Engineer: A phenylalanine in a loop stands out at this site on TsaE, the bacterial tRNA threonylcarbamoyladenosine biosynthesis protein.

The target sequence is: MPPMVTPAPNGSVEEYISRSEEDTLRIARSFAQSLKPGDIIALYGDLGAGKTEFVRGICQYFHVEELVSSPTFTIINQYVGTFPDGEEVVLYHVDLYRIKSPKELHDIGFAECVMTPDAIKMVEWSEHADQLLSLPHYAIFIDFAPDAETARIIRITHVKPEKVH

The starting 72-residue minibinder is: GRFERLKARVEGLKDWPPEEFQKEYDKIYAEREEEYEELKAAGDEEGADEVMLMLLFMQFFRVMYKAGMRRQ

Computed backbone of the complex, before any changes:
Amino acid sequence: MPPMVTPAPNGSVEEYISRSEEDTLRIARSFAQSLKPGDIIALYGDLGAGKTEFVRGICQYFHVEELVSSPTFTIINQYVGTFPDGEEVVLYHVDLYRIKSPKELHDIGFAECVMTPDAIKMVEWSEHADQLLSLPHYAIFIDFAPDAETARIIRITHVKPEKVH
Amino acid sequence: GRFERLKARVEGLKDWPPEEFQKEYDKIYAEREEEYEELKAAGDEEGADEVMLMLLFMQFFRVMYKAGMRRQ
């Protein structure tokens, strides 16, 4: 069963087996080809599953040079990258590990970030962001595979929620 | 409450000249970081959690300020 707050996919689910960090980066770079300004990518998975590696792969596709965060803590980083045609794109990398409730998420202004129309948003620990369930987004599930310590099962789906009034 | 007053103070900085904004923002942020560490060291988890939330708000605010985004 996926983590506490996860979408129910209403489209096809693409599944990949990753056997290394390099595999995860490659899968993420391929996935990134589908992205447009404003897209939301929700990442799900336990600590150490590979969510940040997946984010790095997306950033590699957009030619973002550095993803290393502060050694203390950082919930959001902004990067500038480029599409293949050279057009600039802004990316937000959000890590909701520390968020404990929907009220906290609201209080920090998360909704304004995800509604930014020209940015691509990558949200780690999306299990903590029930606000995403009502928005169109890509859901990336990364799970440990039982047959090798470095192996992962990566499932990708595009979530298109029912219309909300 | 205390968090709402912090939000109002930080949001008001967007009307400041950019140089003064940066200086005051950094000061507020550093004071909150120090307070967080003091509360953690004292075992005051509830207080530390509130200050952490203030820091997270400030991080989101800074990103949106740089983007020129209007807050809703």

Analyst: Every structure and binding outcome here is predicted rather than measured. Each variant builds on the incumbent, the best design so far, and is compared with it. Initially, the binder's third helix supplies most contacts, meeting target residues including F73, I75 and I108.

Engineer: In your opinion, does K7->P + M52->F + F60->N push the binder's affinity up or down?

Analyst: Far down, as predicted, with no reliable pose. Binder F60, on helix 3, normally nestles against target I75, I76, I108, F110 and C113. Polar asparagine probably suits that hydrophobic pocket poorly, but proline could also disrupt helix 1, and no replacement is isolated.

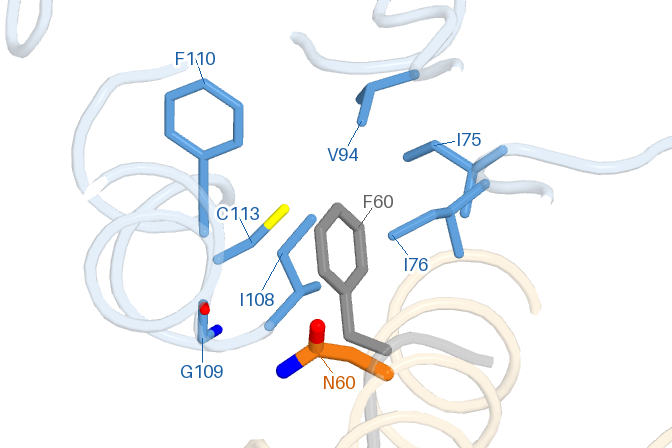
F60->N is overlaid on the earlier pose, old side chain gray and new orange, with target residues including I75 and F110 blue. Throughout, dashed lines are the polar contacts of just the one model drawn; the text goes by what most predictions agree on, which may be fewer bonds.

Engineer: Any binding benefit from L55->V + F60->Y?

Analyst: None; it's a large predicted liability, leaving the pose uncertain. Binder L55, on helix 3, has no stable target contact here, so I suspect the cost of burying tyrosine's hydroxyl, without excluding valine.

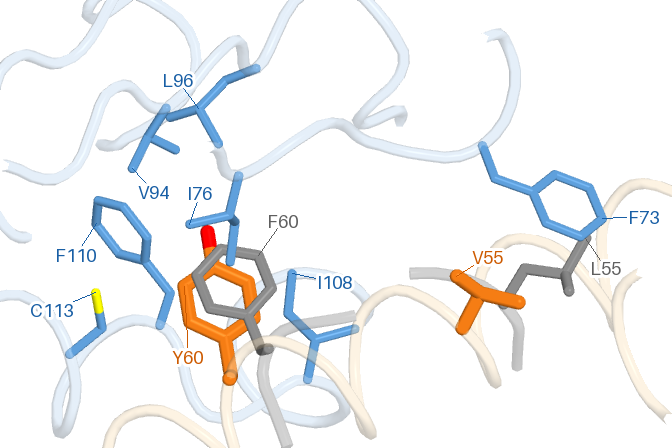
L55->V + F60->Y appears with target F73, V94 and F110.

Engineer: Is it correct that L55->D outperforms the incumbent?

Analyst: No, it's predicted to underperform. Neither side chain steadily touches the target, but binder M52 loses target F73 and R98, while binder R70 gains target V90. Aspartate may unsettle the helix.

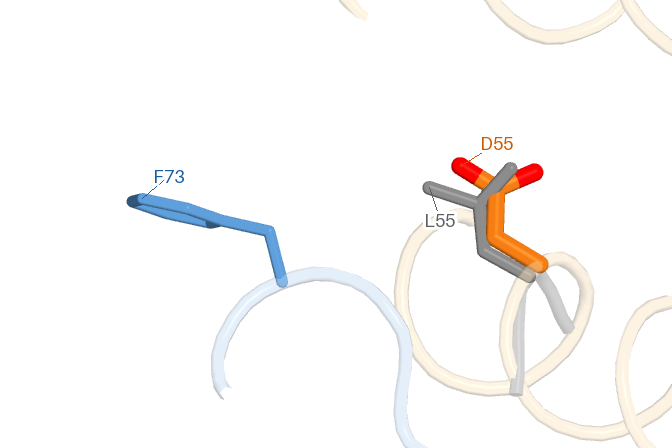
L55->D appears beside target F73.

Engineer: Does F57->L + F60->D move affinity up or down?

Analyst: Sharply down in the prediction, with no dependable placement. Binder F57 ordinarily rests against target I108. Trimming it while putting a charge into the neighboring hydrophobic pocket plausibly undermines both contacts.

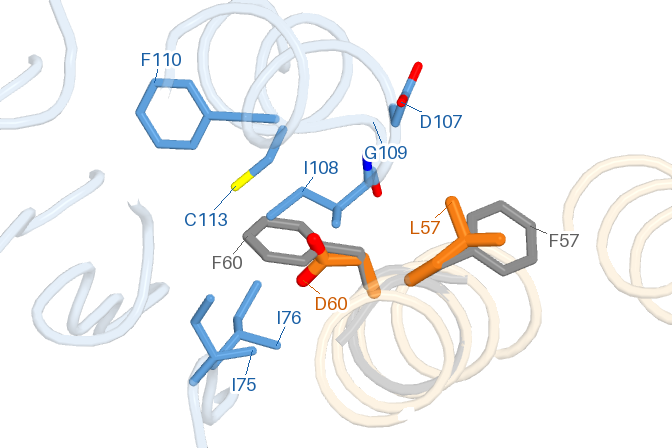
F57->L + F60->D is overlaid on the earlier pose near target I108 and F110.

Engineer: Any benefit from F60->I + R71->Y?

Analyst: None; predicted binding weakens. Binder I60 touches target I108, G109, F110 and C113 but misses I75 and I76, suggesting insufficient reach. Binder position 71, late in helix 3, makes no lasting contact either way.

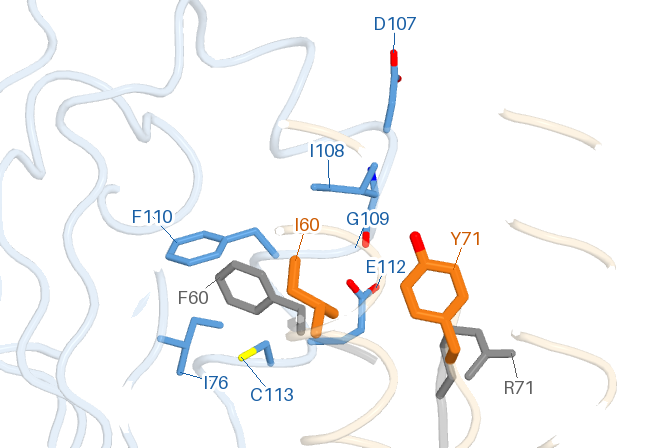
F60->I + R71->Y appears with target I76, I108 and C113.

Engineer: Is it fair to say F3->H + L53->M beats the incumbent?

Analyst: Yes, it's predicted to bind better, and both replacements carry forward. In helix 1, H3 gives up F3's contact with target D107; in helix 3, M53 keeps target E104 but loses I108. Farther along, binder R70 now lies against target V90, hydrogen-bonds to Y92 and forms a salt bridge with D118. That may explain the gain, though the contacts don't reveal which replacement brings it about.

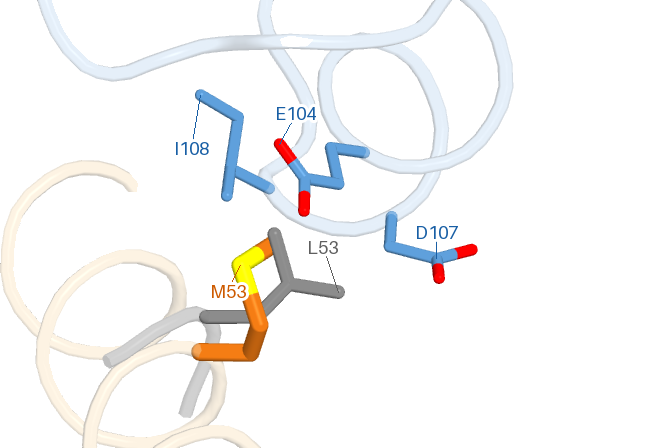
L53->M appears with target E104, D107 and I108.

Engineer: Which way does E33->K + L56->A + K66->N push affinity?

Analyst: Up, by prediction, making this the incumbent. On helix 2, K33 gains a contact with target F73, perhaps because lysine's long, positively charged side chain suits an aromatic ring. On helix 3, the smaller A56 keeps target I75 and adds I108, while position 66 still only grazes target Q78. Binder M53 and L55 gain target I99 and F73 respectively, although binder Q59 loses its packing against I75. Credit belongs to the combination.

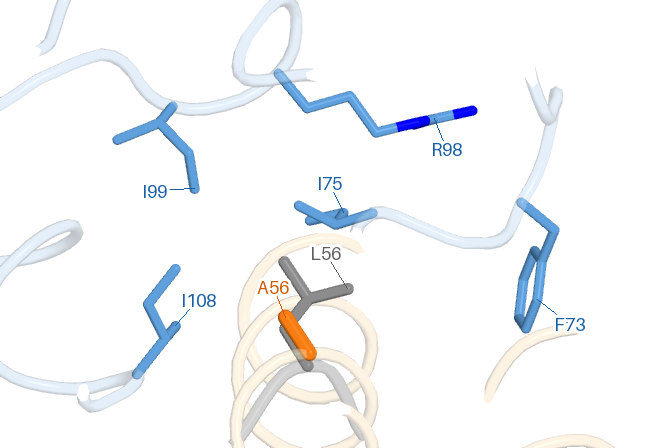
L56->A appears with target F73, I75 and I108.

Engineer: Any binding gain from Y36->K + F60->I + R70->M?

Analyst: None; the predicted loss is large, and no clear pose emerges. The binder gives up the helix 2 ring touching target F73, the ring filling the pocket, and the charge pairing with target D118. Each could matter.

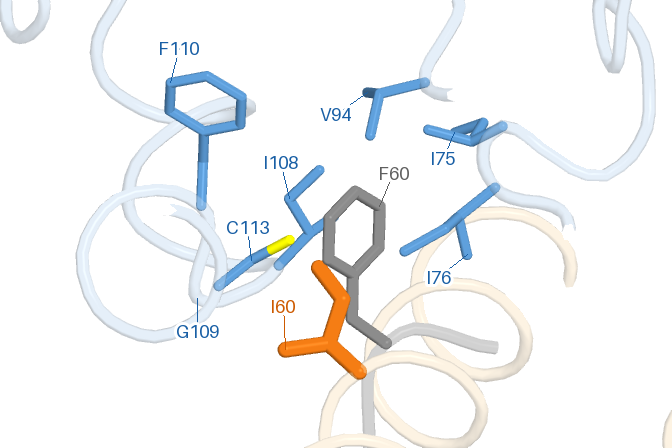
F60->I appears among target I75, I108 and F110.

Engineer: Does F60->I alone outperform the incumbent?

Analyst: No, modelled binding is weaker. Isoleucine touches only target I108 and G109, although binder M64 gains target Y92. A branched hydrophobe apparently cannot span the pocket as the ring does. The milder loss suggests that the previous variant's other replacements add harm.

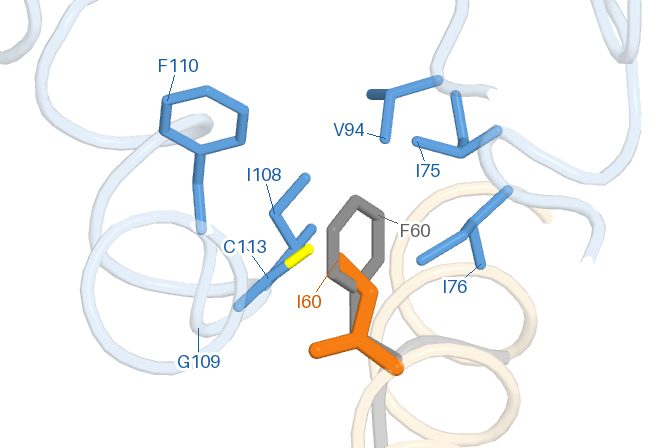
F60->I appears with target I76, I108 and G109.

Engineer: What's your view of F60->A: affinity up or down?

Analyst: Far down, computationally, without a trustworthy pose. Alanine favors helices, so the likely problem is the space its methyl group leaves empty between target I75, I76 and F110.

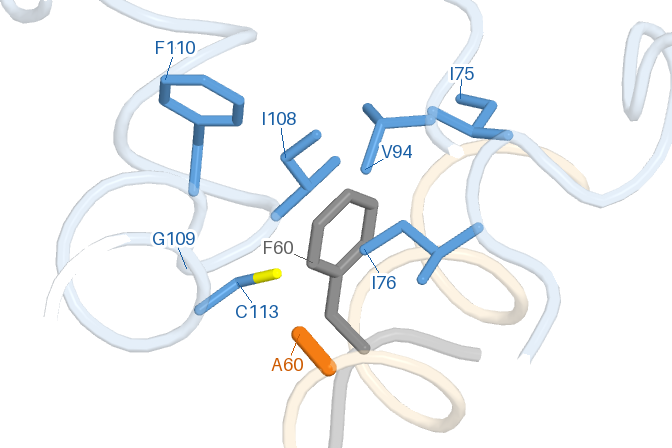
F60->A appears among target I75, I76 and F110.

Engineer: Any benefit from K7->Y + L55->Y + F57->L?

Analyst: None; it's a major predicted setback with an unresolved pose. In the incumbent, K7 only brushes target D107, while L55 meets target F73 and F57 meets I108. Crowding at binder position 55 or lost packing at 57 could contribute.

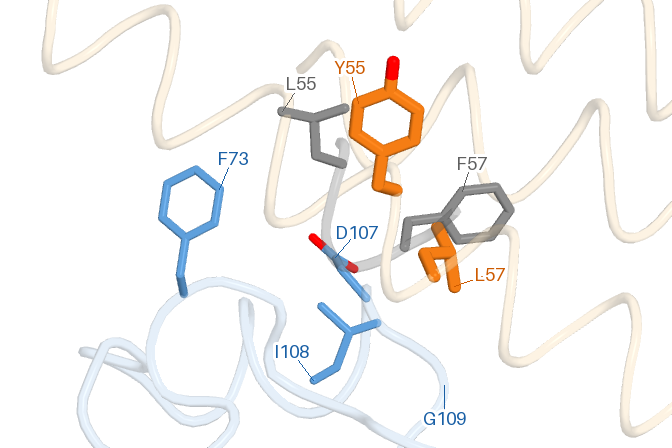
L55->Y + F57->L appears with target F73 and I108.

Engineer: Is it correct that F60->W + V63->I + A67->I binds better than the incumbent?

Analyst: No, it's predicted to bind far worse, with no convincing placement. Binder V63 already fits against target I76 and Y92, and binder A67 skims Y92 and T116. Enlarging both along with F60 may overfill this face of helix 3.

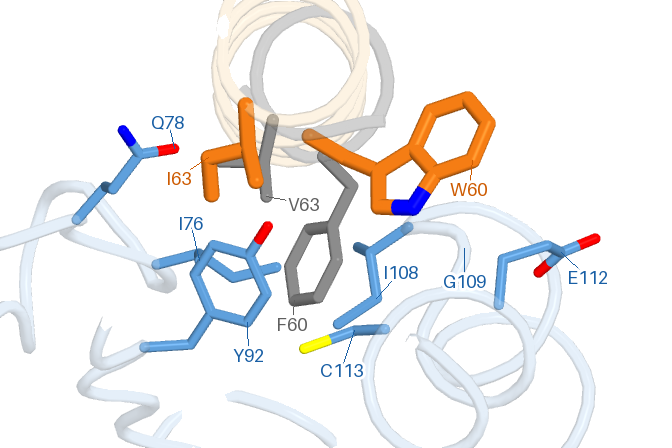
F60->W + V63->I appears with target I76, Y92 and C113.

Engineer: Does Q59->V raise or lower affinity?

Analyst: It lowers predicted affinity greatly, and the pose becomes uncertain. Binder Q59, on helix 3, touches target T74 and hydrogen-bonds to the backbone of I75. Valine's side chain cannot make that bond and suits helices less well; either could explain the loss.

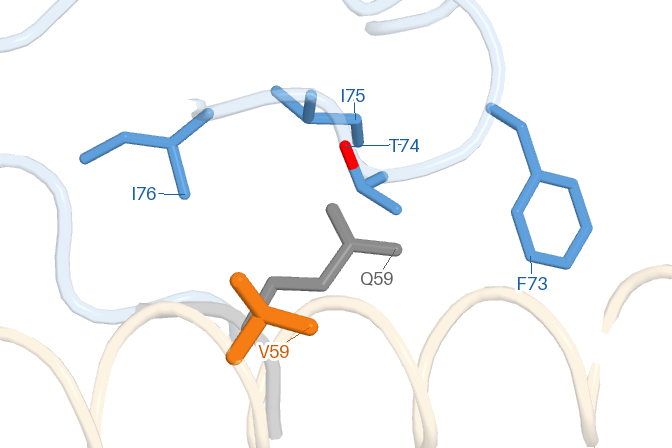
Q59->V appears beside target T74 and I75.

Engineer: Any binding advantage from K7->R + R70->W?

Analyst: None; it's a large computed liability. Binder R7 hydrogen-bonds to target D107's backbone, but W70 loses arginine's contacts with target V90, Y92 and D118, and binder Q59 slips off T74. Tryptophan cannot replace the salt bridge, which probably contributes.

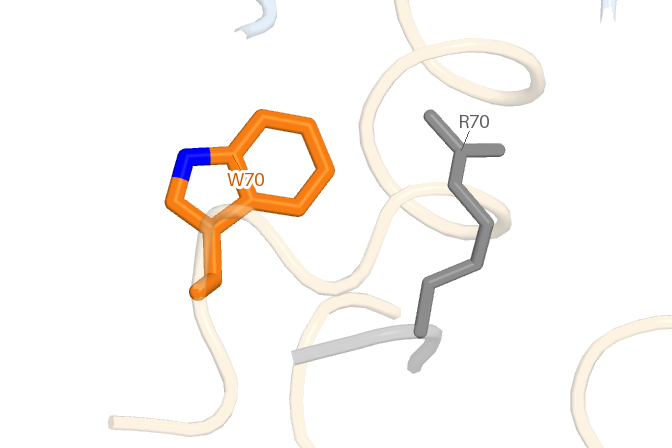
R70->W is shown with the old binder overlaid on the new pose and no target residue close enough to draw.

Engineer: Would you say F57->L + R71->F outperforms the incumbent?

Analyst: No, it falls far behind in prediction, lacking a reliable pose. Binder R71 scarcely reaches target P117, so losing F57's ring against target I108 seems the likelier cause. Every variant with F57->L fares badly, but each carries other replacements.

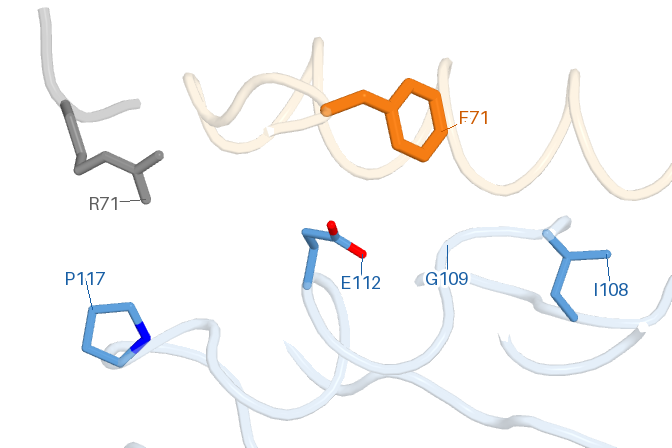
R71->F is overlaid on the earlier pose with target E112 and P117.

Engineer: Does K7->R + N66->T send affinity up or down?

Analyst: Steeply down, as modelled. Binder R7 again bonds to target D107's backbone, and T66 grazes target Q78 as N66 does. Binder Q59 and M64 gain packing, but R70 trades its bonds to target Y92 and D118 for a salt bridge with E88. That trade may be costly, though the contacts don't clearly explain so large a drop.

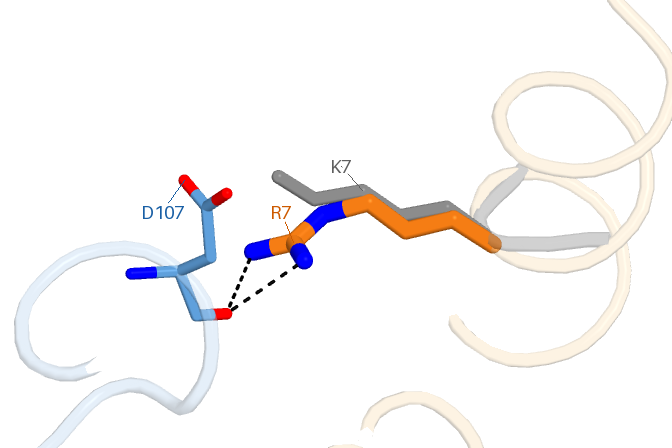
K7->R appears beside target D107.

Engineer: Any binding benefit from M52->W?

Analyst: Yes, a predicted benefit, and it becomes the incumbent. On helix 3, methionine touches target F73 and R98. Tryptophan keeps both, adds I75 and I99, and hydrogen-bonds to F73's backbone. Its broad ring and NH donor appear well matched to these target loops. Binder Y36 also gains a hydrogen bond to target R98, while binder M53 shifts from target I99 to I108.

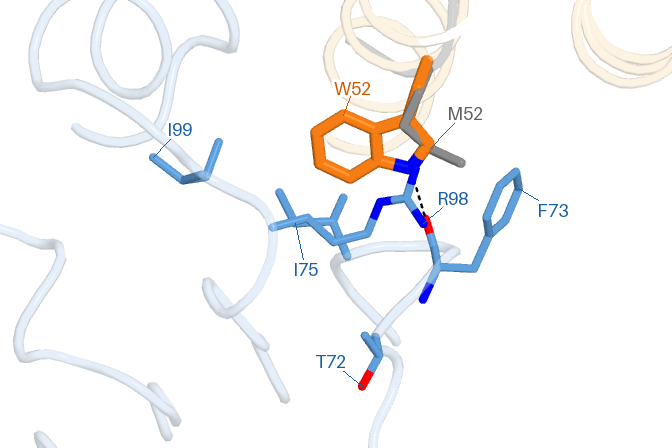
M52->W appears among target F73, I75, R98 and I99.

Engineer: Is it correct that Y29->L + F60->H + V63->E beats the incumbent?

Analyst: No, expected binding is far weaker, with no settled pose. Binder Y29, on helix 2, only skims target F73 and T74. The other replacements bring polarity into the pocket and charge against target I76 and Y92, probably a poor match for both surfaces.

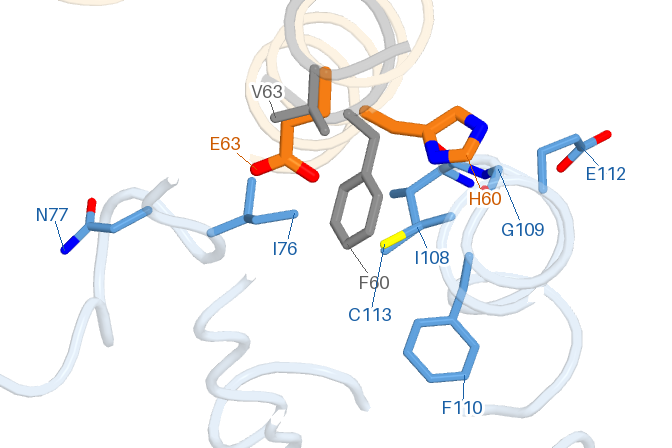
F60->H + V63->E is overlaid on the earlier pose near target I76, F110 and E112.

Engineer: Your opinion on K33->D: does affinity rise or fall?

Analyst: Predicted affinity falls sharply. Aspartate loses lysine's contact with target F73, and binder L55 loses that ring too. The original glutamate also makes no steady contact, suggesting that this spot prefers lysine to an acid.

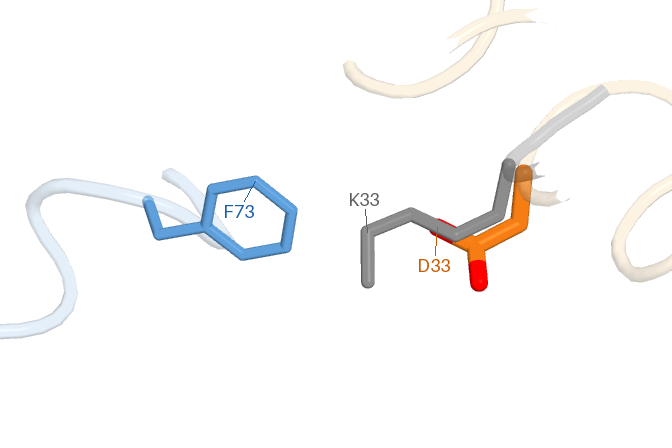
K33->D appears with target F73.

Engineer: Which design comes out best overall?

Analyst: The one carrying F3->H + E33->K + M52->W + L53->M + L56->A + K66->N. It has a confidently modelled interface and is predicted to bind far better than the start.

Its sequence is: GRHERLKARVEGLKDWPPEEFQKEYDKIYAERKEEYEELKAAGDEEGADEVWMMLAFMQFFRVMYNAGMRRQ

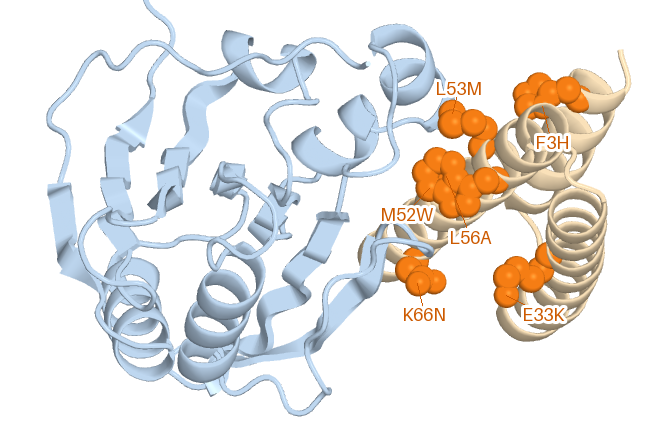
The final complex shows the target in pale blue and the binder in pale orange, with side chains that differ from the start as orange spheres.

Engineer: What does this target want from a binder?

Analyst: The predictions favor a largely hydrophobic helix face, with phenylalanine at binder position 60 filling the pocket of target I75, I76, V94, I108, F110 and C113. Binder M53, A56, F57, V63 and M64 supply the surrounding packing.

Around target F73, they favor tryptophan at binder position 52 and lysine at 33, supported by Y36 and L55. They also favor keeping binder Q59 beside target T74 and, on less direct evidence, binder R70 reaching target Y92 and D118.

They argue against acids at binder position 33, aspartate at 55, valine at 59 and smaller side chains at 60. Polar or bulkier residues at 60, leucine at 57 and arginine at 7 also look risky, though those appear only alongside other replacements.